# Designing a nanobody against a SnoaL-like domain-containing protein

The target is a SnoaL-like domain-containing protein: MTKKEALSFIKEMYEEVLTKFNIEKVETYFSPEYQQVTDGEVSTLDEFKKHLSTLKGLTKQLEIPAFHDVLFEEETQQGCFRYTVHVELANGDRGFIDVMALFTLLDGKIIRCDELTRAHEKHETFEQLGHIS

The starting nanobody, numbered sequentially along its chain, is: QVQLQESGGGLVQAGGSLRLSCAASGRSISDDLMAWFRQTPGKEREFVAAISWDERLTLYADSVKGRLTISRGNAKNTVSLQMNVLKPDDTAVYYCAAKDPNSDESYNYWGQGTQVTVSS

Predicted complex (target, then binder):
Amino acid sequence: MTKKEALSFIKEMYEEVLTKFNIEKVETYFSPEYQQVTDGEVSTLDEFKKHLSTLKGLTKQLEIPAFHDVLFEEETQQGCFRYTVHVELANGDRGFIDVMALFTLLDGKIIRCDELTRAHEKHETFEQLGHIS
Amino acid sequence: QVQLQESGGGLVQAGGSLRLSCAASGRSISDDLMAWFRQTPGKEREFVAAISWDERLTLYADSVKGRLTISRGNAKNTVSLQMNVLKPDDTAVYYCAAKDPNSDESYNYWGQGTQVTVSS
Repeated sequence: MTKKEALSFIKEMYEEVLTKFNIEKVETYFSPEYQQVTDGEVSTLDEFKKHLSTLKGLTKQLEIPAFHDVLFEEETQQGCFRYTVHVELANGDRGFIDVMALFTLLDGKIIRCDELTRAHEKHETFEQLGHIS
Repeated sequence: QVQLQESGGGLVQAGGSLRLSCAASGRSISDDLMAWFRQTPGKEREFVAAISWDERLTLYADSVKGRLTISRGNAKNTVSLQMNVLKPDDTAVYYCAAKDPNSDESYNYWGQGTQVTVSS
């Protein structure tokens, strides 16, 4: 993918999969061999789907209003996205989580994501949202 | 398909305790997100508590935090709500809910509810 194509593809993925929680769309963007590493925890595609399902049930709303920094290297097919997730939980608690995510593309799909997360404020739930599986 | 059945409701004096149970049949709920909701007449259904499939995360409504405890017994295919220091404001019909990890819907299975009444 070119940089322009890859950025559009990953932003579309975030909208459909994370913001809209269209779990049926996961395999449109992600390889069957997908591995996610979030704060050192490794997940398969199936575990990632369980994570999304859990997030959907625990949140009233999840948004990414803007991407702060976006980089893409065409030779390695790697994209780095830095952003803040705005979350309202099912109990009404609201919070912000900073994310830095490194995507690797292969054959027009996401095969790997390495990400680091940090909740803005100390909160048991927001600090754990990236680790639910 | 899963069917959920609540039990353990009843009348209790303020400051008392009850334990609600939700039995699931038709399939295992070991992969589901499980939750309790409650509803009083004329109001919308209110979130009470949830527990992730792996039990690593629990979430509580602020109004019940520290008094109610959600737990699950995957071997018995159940979820429970321990209710302590009950208040008249806790009076409601309590519903057990399940979210299938393979569904795009939020909570897609619901029990019929059990009445909890807290007298002053």

All structures and binding changes described here come from computational prediction, with none measured in the lab.

## The three binding loops

Is binding to the target enhanced by the L33I/R56K variant? No, it is predicted to be diminished. In the starting design, L33 in CDR1 rests on T54, G57 and L58 of a target helix, and R56 in CDR2 forms a salt bridge with target E41. Isoleucine no longer reaches target L58, and lysine makes no steady contact. Binder L59 also loses its packing against target L58 and T125. The starting design remains the current lead.

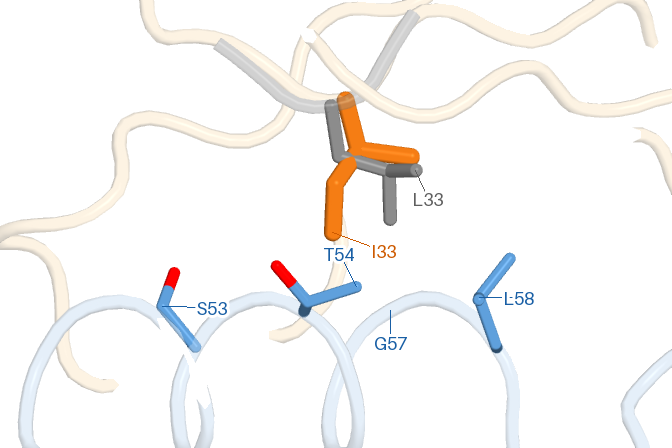
L33I beside target S53, T54, G57 and L58, with the old side chain in gray, the new one in orange and target residues in blue. Dashes in these pictures mark polar contacts in a single prediction; the text goes by what most predictions agree on, which may be fewer bonds.

Does R56L/D100S compromise recognition of the target? Yes, recognition is predicted to suffer. Leucine at 56 has no charge to pair with target E41 and finds no other steady partner. In CDR3, D100 only grazes target S53, whereas serine makes a backbone hydrogen bond to it. The effects of the two substitutions cannot be separated here.

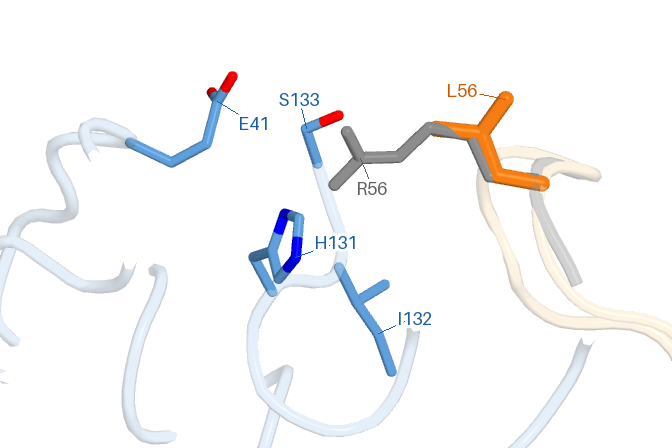
R56L with target E41, H131, I132 and S133.

What's the predicted effect of L59P/P101S on binding? Strongly negative, with no reliable bound structure. In the current lead, L59 in CDR2 packs against target L58, L89, N91 and T125, while P101 in CDR3 only brushes the target. Proline at 59 would shorten a well-packed side chain and constrain the backbone, which makes it the likelier cause.

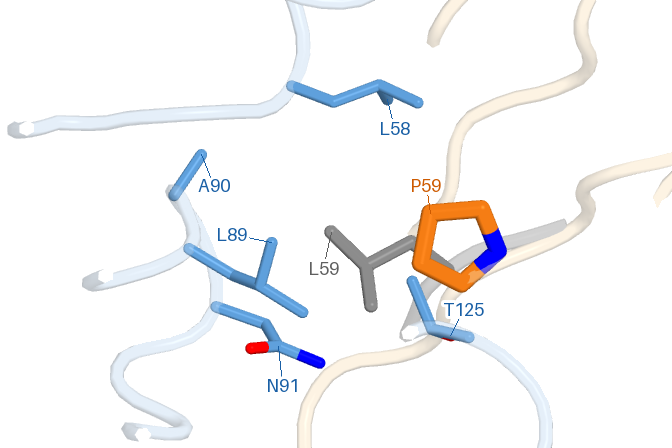
L59P with target L58, L89, A90, N91 and T125.

Does the L33S/K99Y variant enhance binding? No, modelled binding is diminished. Small, polar serine gives up the packing of L33 and scarcely reaches target T54. K99 in CDR3 hydrogen-bonds to target S53 and lies against S53 and K56; tyrosine lies against target K56 and G57 but loses that bond. Either loss could matter.

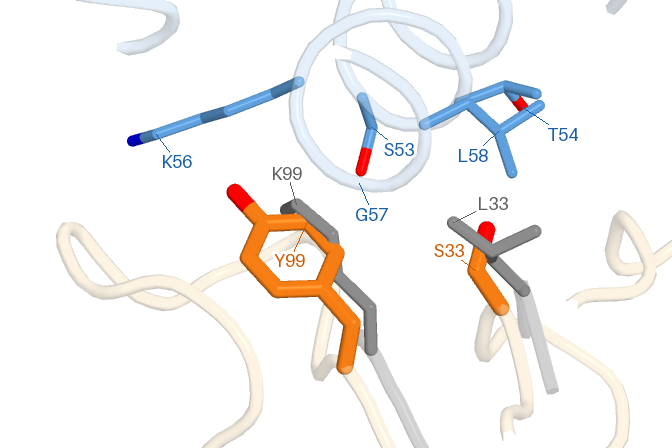
K99Y and L33S with target S53, T54, K56, G57 and L58.

Does A50Q/S106T compromise recognition? Yes, severely: the prediction yields no dependable binding arrangement. Binder A50 in CDR2 sits just within reach of target L58, and S106 in CDR3 lightly touches target K56 and G57. Both replacements are larger, so crowding against the helix is plausible, though unconfirmed.

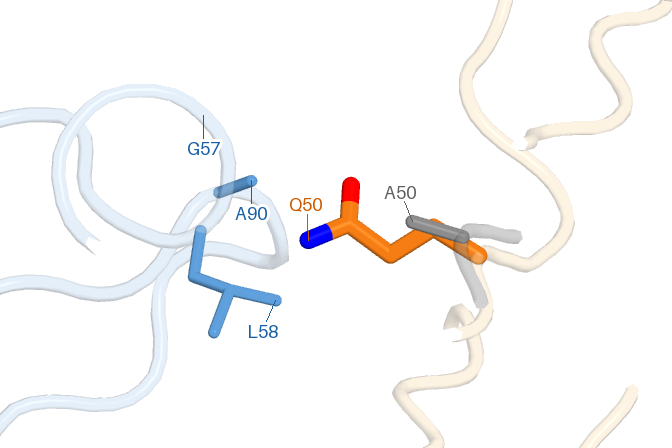
A50Q with target G57, L58 and A90.

## The middle of CDR3

What's the effect of P101D on predicted binding? Neutral. Proline makes only glancing contact with target I23, K50 and S53. Aspartate forms a salt bridge with K50, and binder D31 gains a backbone hydrogen bond to the same lysine. Since D31 already pairs with that charge, a second acid may add little. The substitution is not kept.

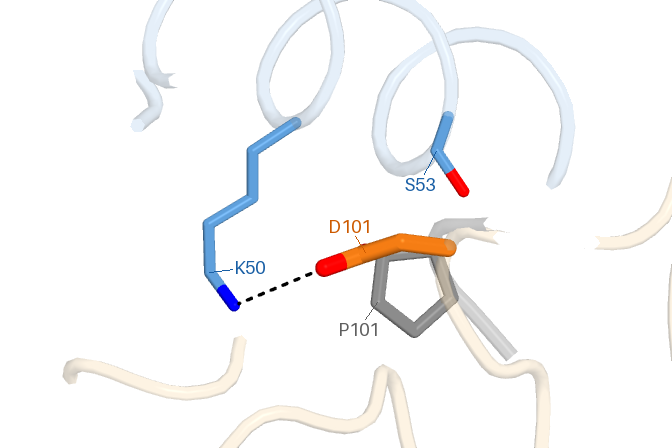
P101D with target K50 and S53.

Is binding enhanced by the S103R variant? No, it is predicted to be essentially unaltered. Serine and arginine both just skim target I23, although binder D31 gains some packing on target K50. Position 103 probably lies too far out for a long, charged side chain to matter, and the current lead stands.

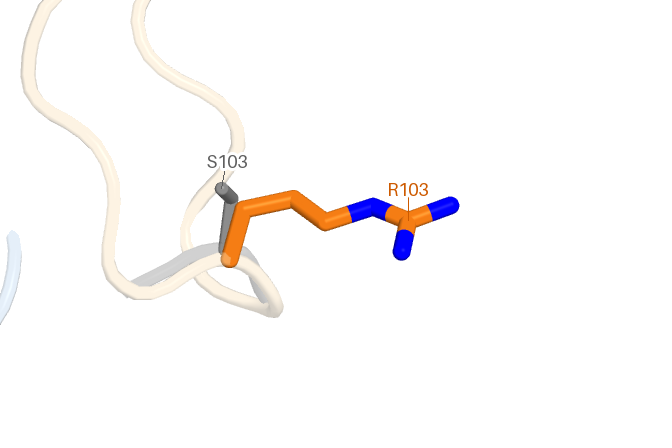
S103R, with no target residue near enough to be drawn.

## The target helix from K50 to L58

Does L33F compromise recognition of the target? Yes, predicted recognition falls sharply. Phenylalanine touches the same target residues as leucine: T54, G57 and L58. Elsewhere, binder L59 loses its packing on target T125, and binder K99 loses its hydrogen bond to target S53. The ring may be too bulky for this spot, shifting the binder enough to disturb other contacts.

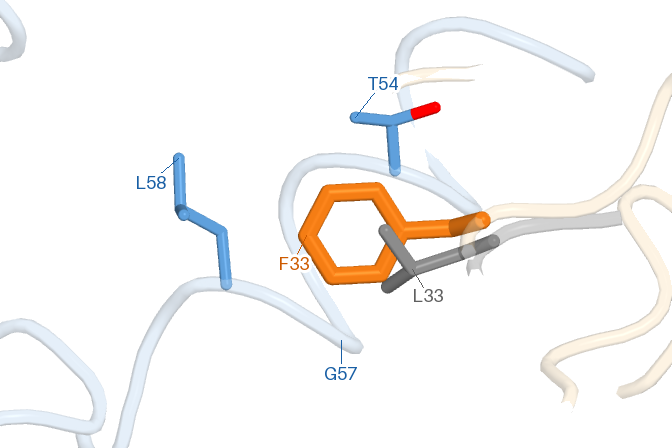
L33F with target T54, G57 and L58.

How does A50N/S106H affect modelled binding? The effect is strongly negative. Histidine turns the light touch of S106 into packing on target K56 and a hydrogen bond to its backbone, while asparagine at 50 only grazes target G57 and L58. Binder D31 gains packing on target K50, but binder L33 and L59 both lose hold of target L58. The added bulk may push the binder off this hydrophobic residue.

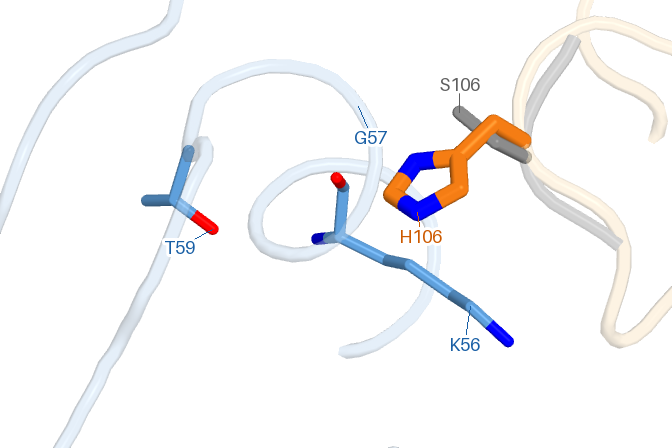
S106H with target K56, G57 and T59.

Is binding enhanced by L33P/Y107F? No, it is expected to be diminished. Proline keeps only target T54 among the partners of L33. In CDR3, phenylalanine still packs on target G57 but lacks the hydroxyl with which Y107 bonds to that residue's backbone. Binder D31 gains packing on target K50, while binder L59 slips off target T125. Both substitutions remove contacts, so either could be responsible.

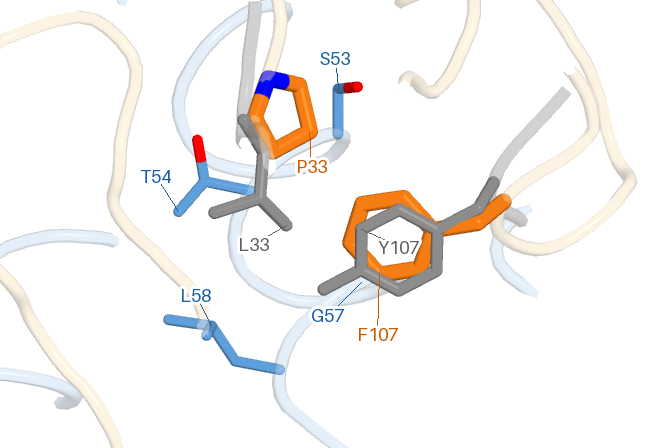
L33P and Y107F with target S53, T54, G57 and L58.

Does D31N/L33F compromise recognition? Yes, predicted recognition drops so far that no bound structure can be trusted. Asparagine in CDR1 lacks the charge behind the salt bridge from D31 to target K50. However, L33F alone is already very damaging, so this variant says little about the value of that bridge.

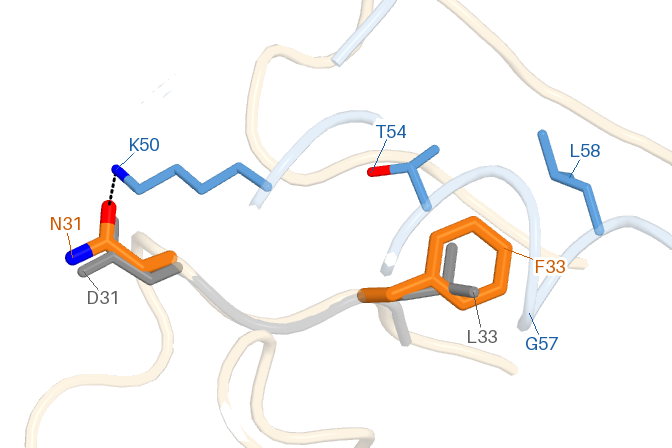
L33F and D31N with target K50, T54, G57 and L58.

## The tips of CDR2 and CDR3

What's the predicted effect of R56K on its own? Neutral. Lysine gives up arginine's salt bridge with target E41 and only brushes target S133, so that bridge appears dispensable. This points to L33I as the main problem in the earlier L33I/R56K variant. The current lead keeps R56.

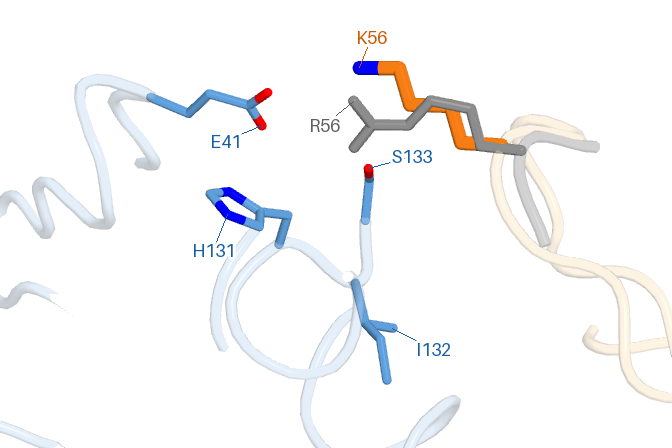
R56K with target E41, H131, I132 and S133.

Is binding to the target enhanced by the N102Y variant? Yes, it is predicted to be enhanced. N102 in CDR3 has no steady partner, whereas tyrosine hydrogen-bonds to target D46. Its length and hydroxyl donor probably let it reach an acid that asparagine cannot. Binder D31 also gains packing on target K50, and binder L57 on target L129. This variant becomes the current lead.

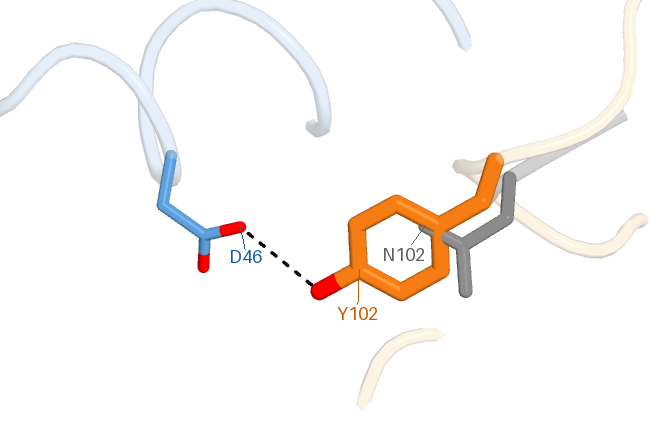
N102Y with target D46.

## CDR2 and the target's C-terminal region

Does L57Q/Y107Q compromise recognition? Yes, modelled recognition is badly compromised. L57 in CDR2 packs against target L58, Q128, L129 and I132. Glutamine adds a hydrogen bond to Q128 but loses both leucines, as might be expected of a polar group in a largely hydrophobic patch. Q107 loses the tyrosine's bond to target G57, and binder K99 and P101 also shed contacts with that helix. The damage could come from either site.

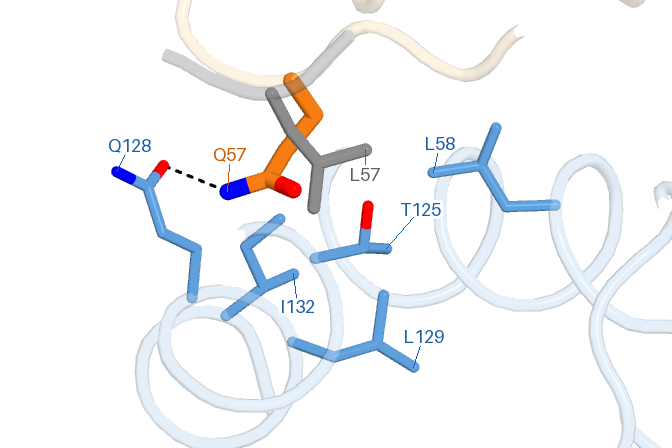
L57Q with target L58, T125, Q128, L129 and I132.

What's the effect of D54N/L57I on predicted binding? Positive. D54 in CDR2 has no steady contact, but asparagine hydrogen-bonds to the backbone of target I132 and S133 and packs on S133. Its amide can donate hydrogen bonds, which a charged aspartate cannot. Isoleucine at 57 lets go of target I132 but retains L58, Q128 and L129, and binder T58 gains a backbone hydrogen bond to target Q128. Neither substitution is tested alone, and both join N102Y in the current lead.

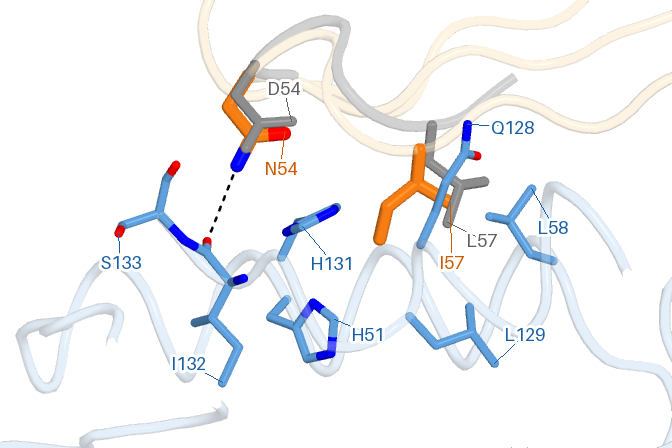
L57I and D54N with target H51, L58, Q128, L129, H131, I132 and S133.

Does the T58V/Y102E variant enhance binding? No, computed binding is diminished. Binder T58 makes backbone hydrogen bonds to target T125 and Q128, and valine keeps only the first. Glutamate at 102 loses the bond to target D46, whose like charge would be expected to repel it. Binder N54 also loses its bond to target S133. The result fits the value of Y102, though T58V may contribute.

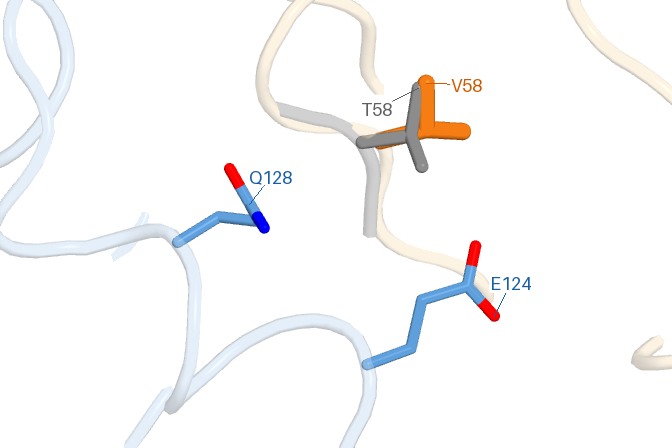
T58V with target E124 and Q128.

Does T58F/L59D compromise recognition of the target? Yes, the predicted loss is large. Phenylalanine preserves both backbone bonds of T58. Aspartate at 59 hydrogen-bonds to target N91 and T125 but abandons leucine's packing on target L58, L89 and A90. Binder N54 loses its bonds to target I132 and S133, and binder R56 loses one to target H131. A charge in a hydrophobic site is the likelier cause, though the ring at 58 is not cleared.

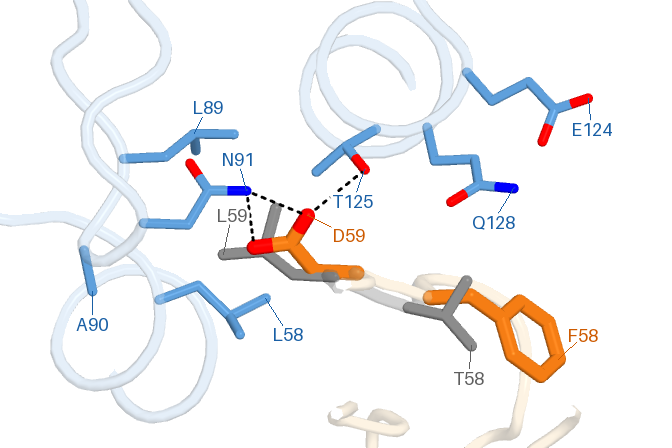
L59D and T58F with target L58, L89, A90, N91, E124, T125 and Q128.

## What this target wants from a binder

The best design overall carries D54N/L57I/N102Y. It has a confidently modelled interface and is predicted to bind far better than the starting nanobody.

Its sequence is: QVQLQESGGGLVQAGGSLRLSCAASGRSISDDLMAWFRQTPGKEREFVAAISWNERITLYADSVKGRLTISRGNAKNTVSLQMNVLKPDDTAVYYCAAKDPYSDESYNYWGQGTQVTVSS

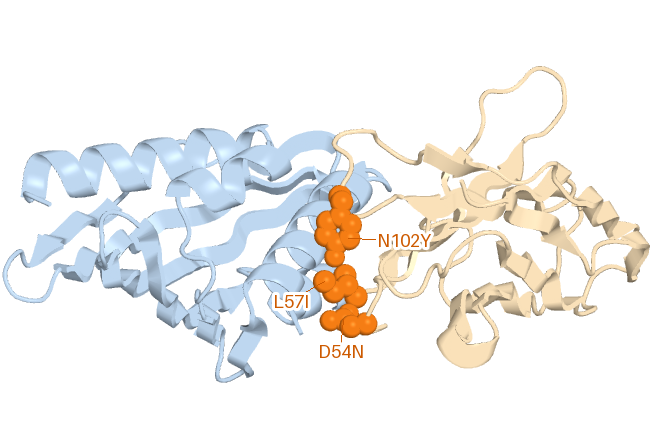
The whole final complex, with the target in pale blue, the binder in pale orange and side chains that differ from the start as orange spheres.

The predictions favor aliphatic side chains around target L58: leucine at binder positions 33 and 59, and isoleucine or leucine at 57. Position 33 seems especially sensitive to shape, as every variant that changes it fares worse.

Around this core, they favor hydrogen-bond donors that reach a partner. Y102 meets target D46, and N54, introduced together with I57, meets the target's C-terminal backbone. K99 and Y107 also look worth keeping, although each is changed only alongside another residue. Individual charge pairs appear less decisive, since neither adding a salt bridge at 101 nor losing one at 56 shifts the prediction.

The predictions argue against an aromatic ring at 33 and, less directly, against enlarging 50 and 106 together, a polar residue at 57, proline or aspartate at 59, and an acid at 102. In these variants, new hydrogen bonds do not make up for lost packing around target L58.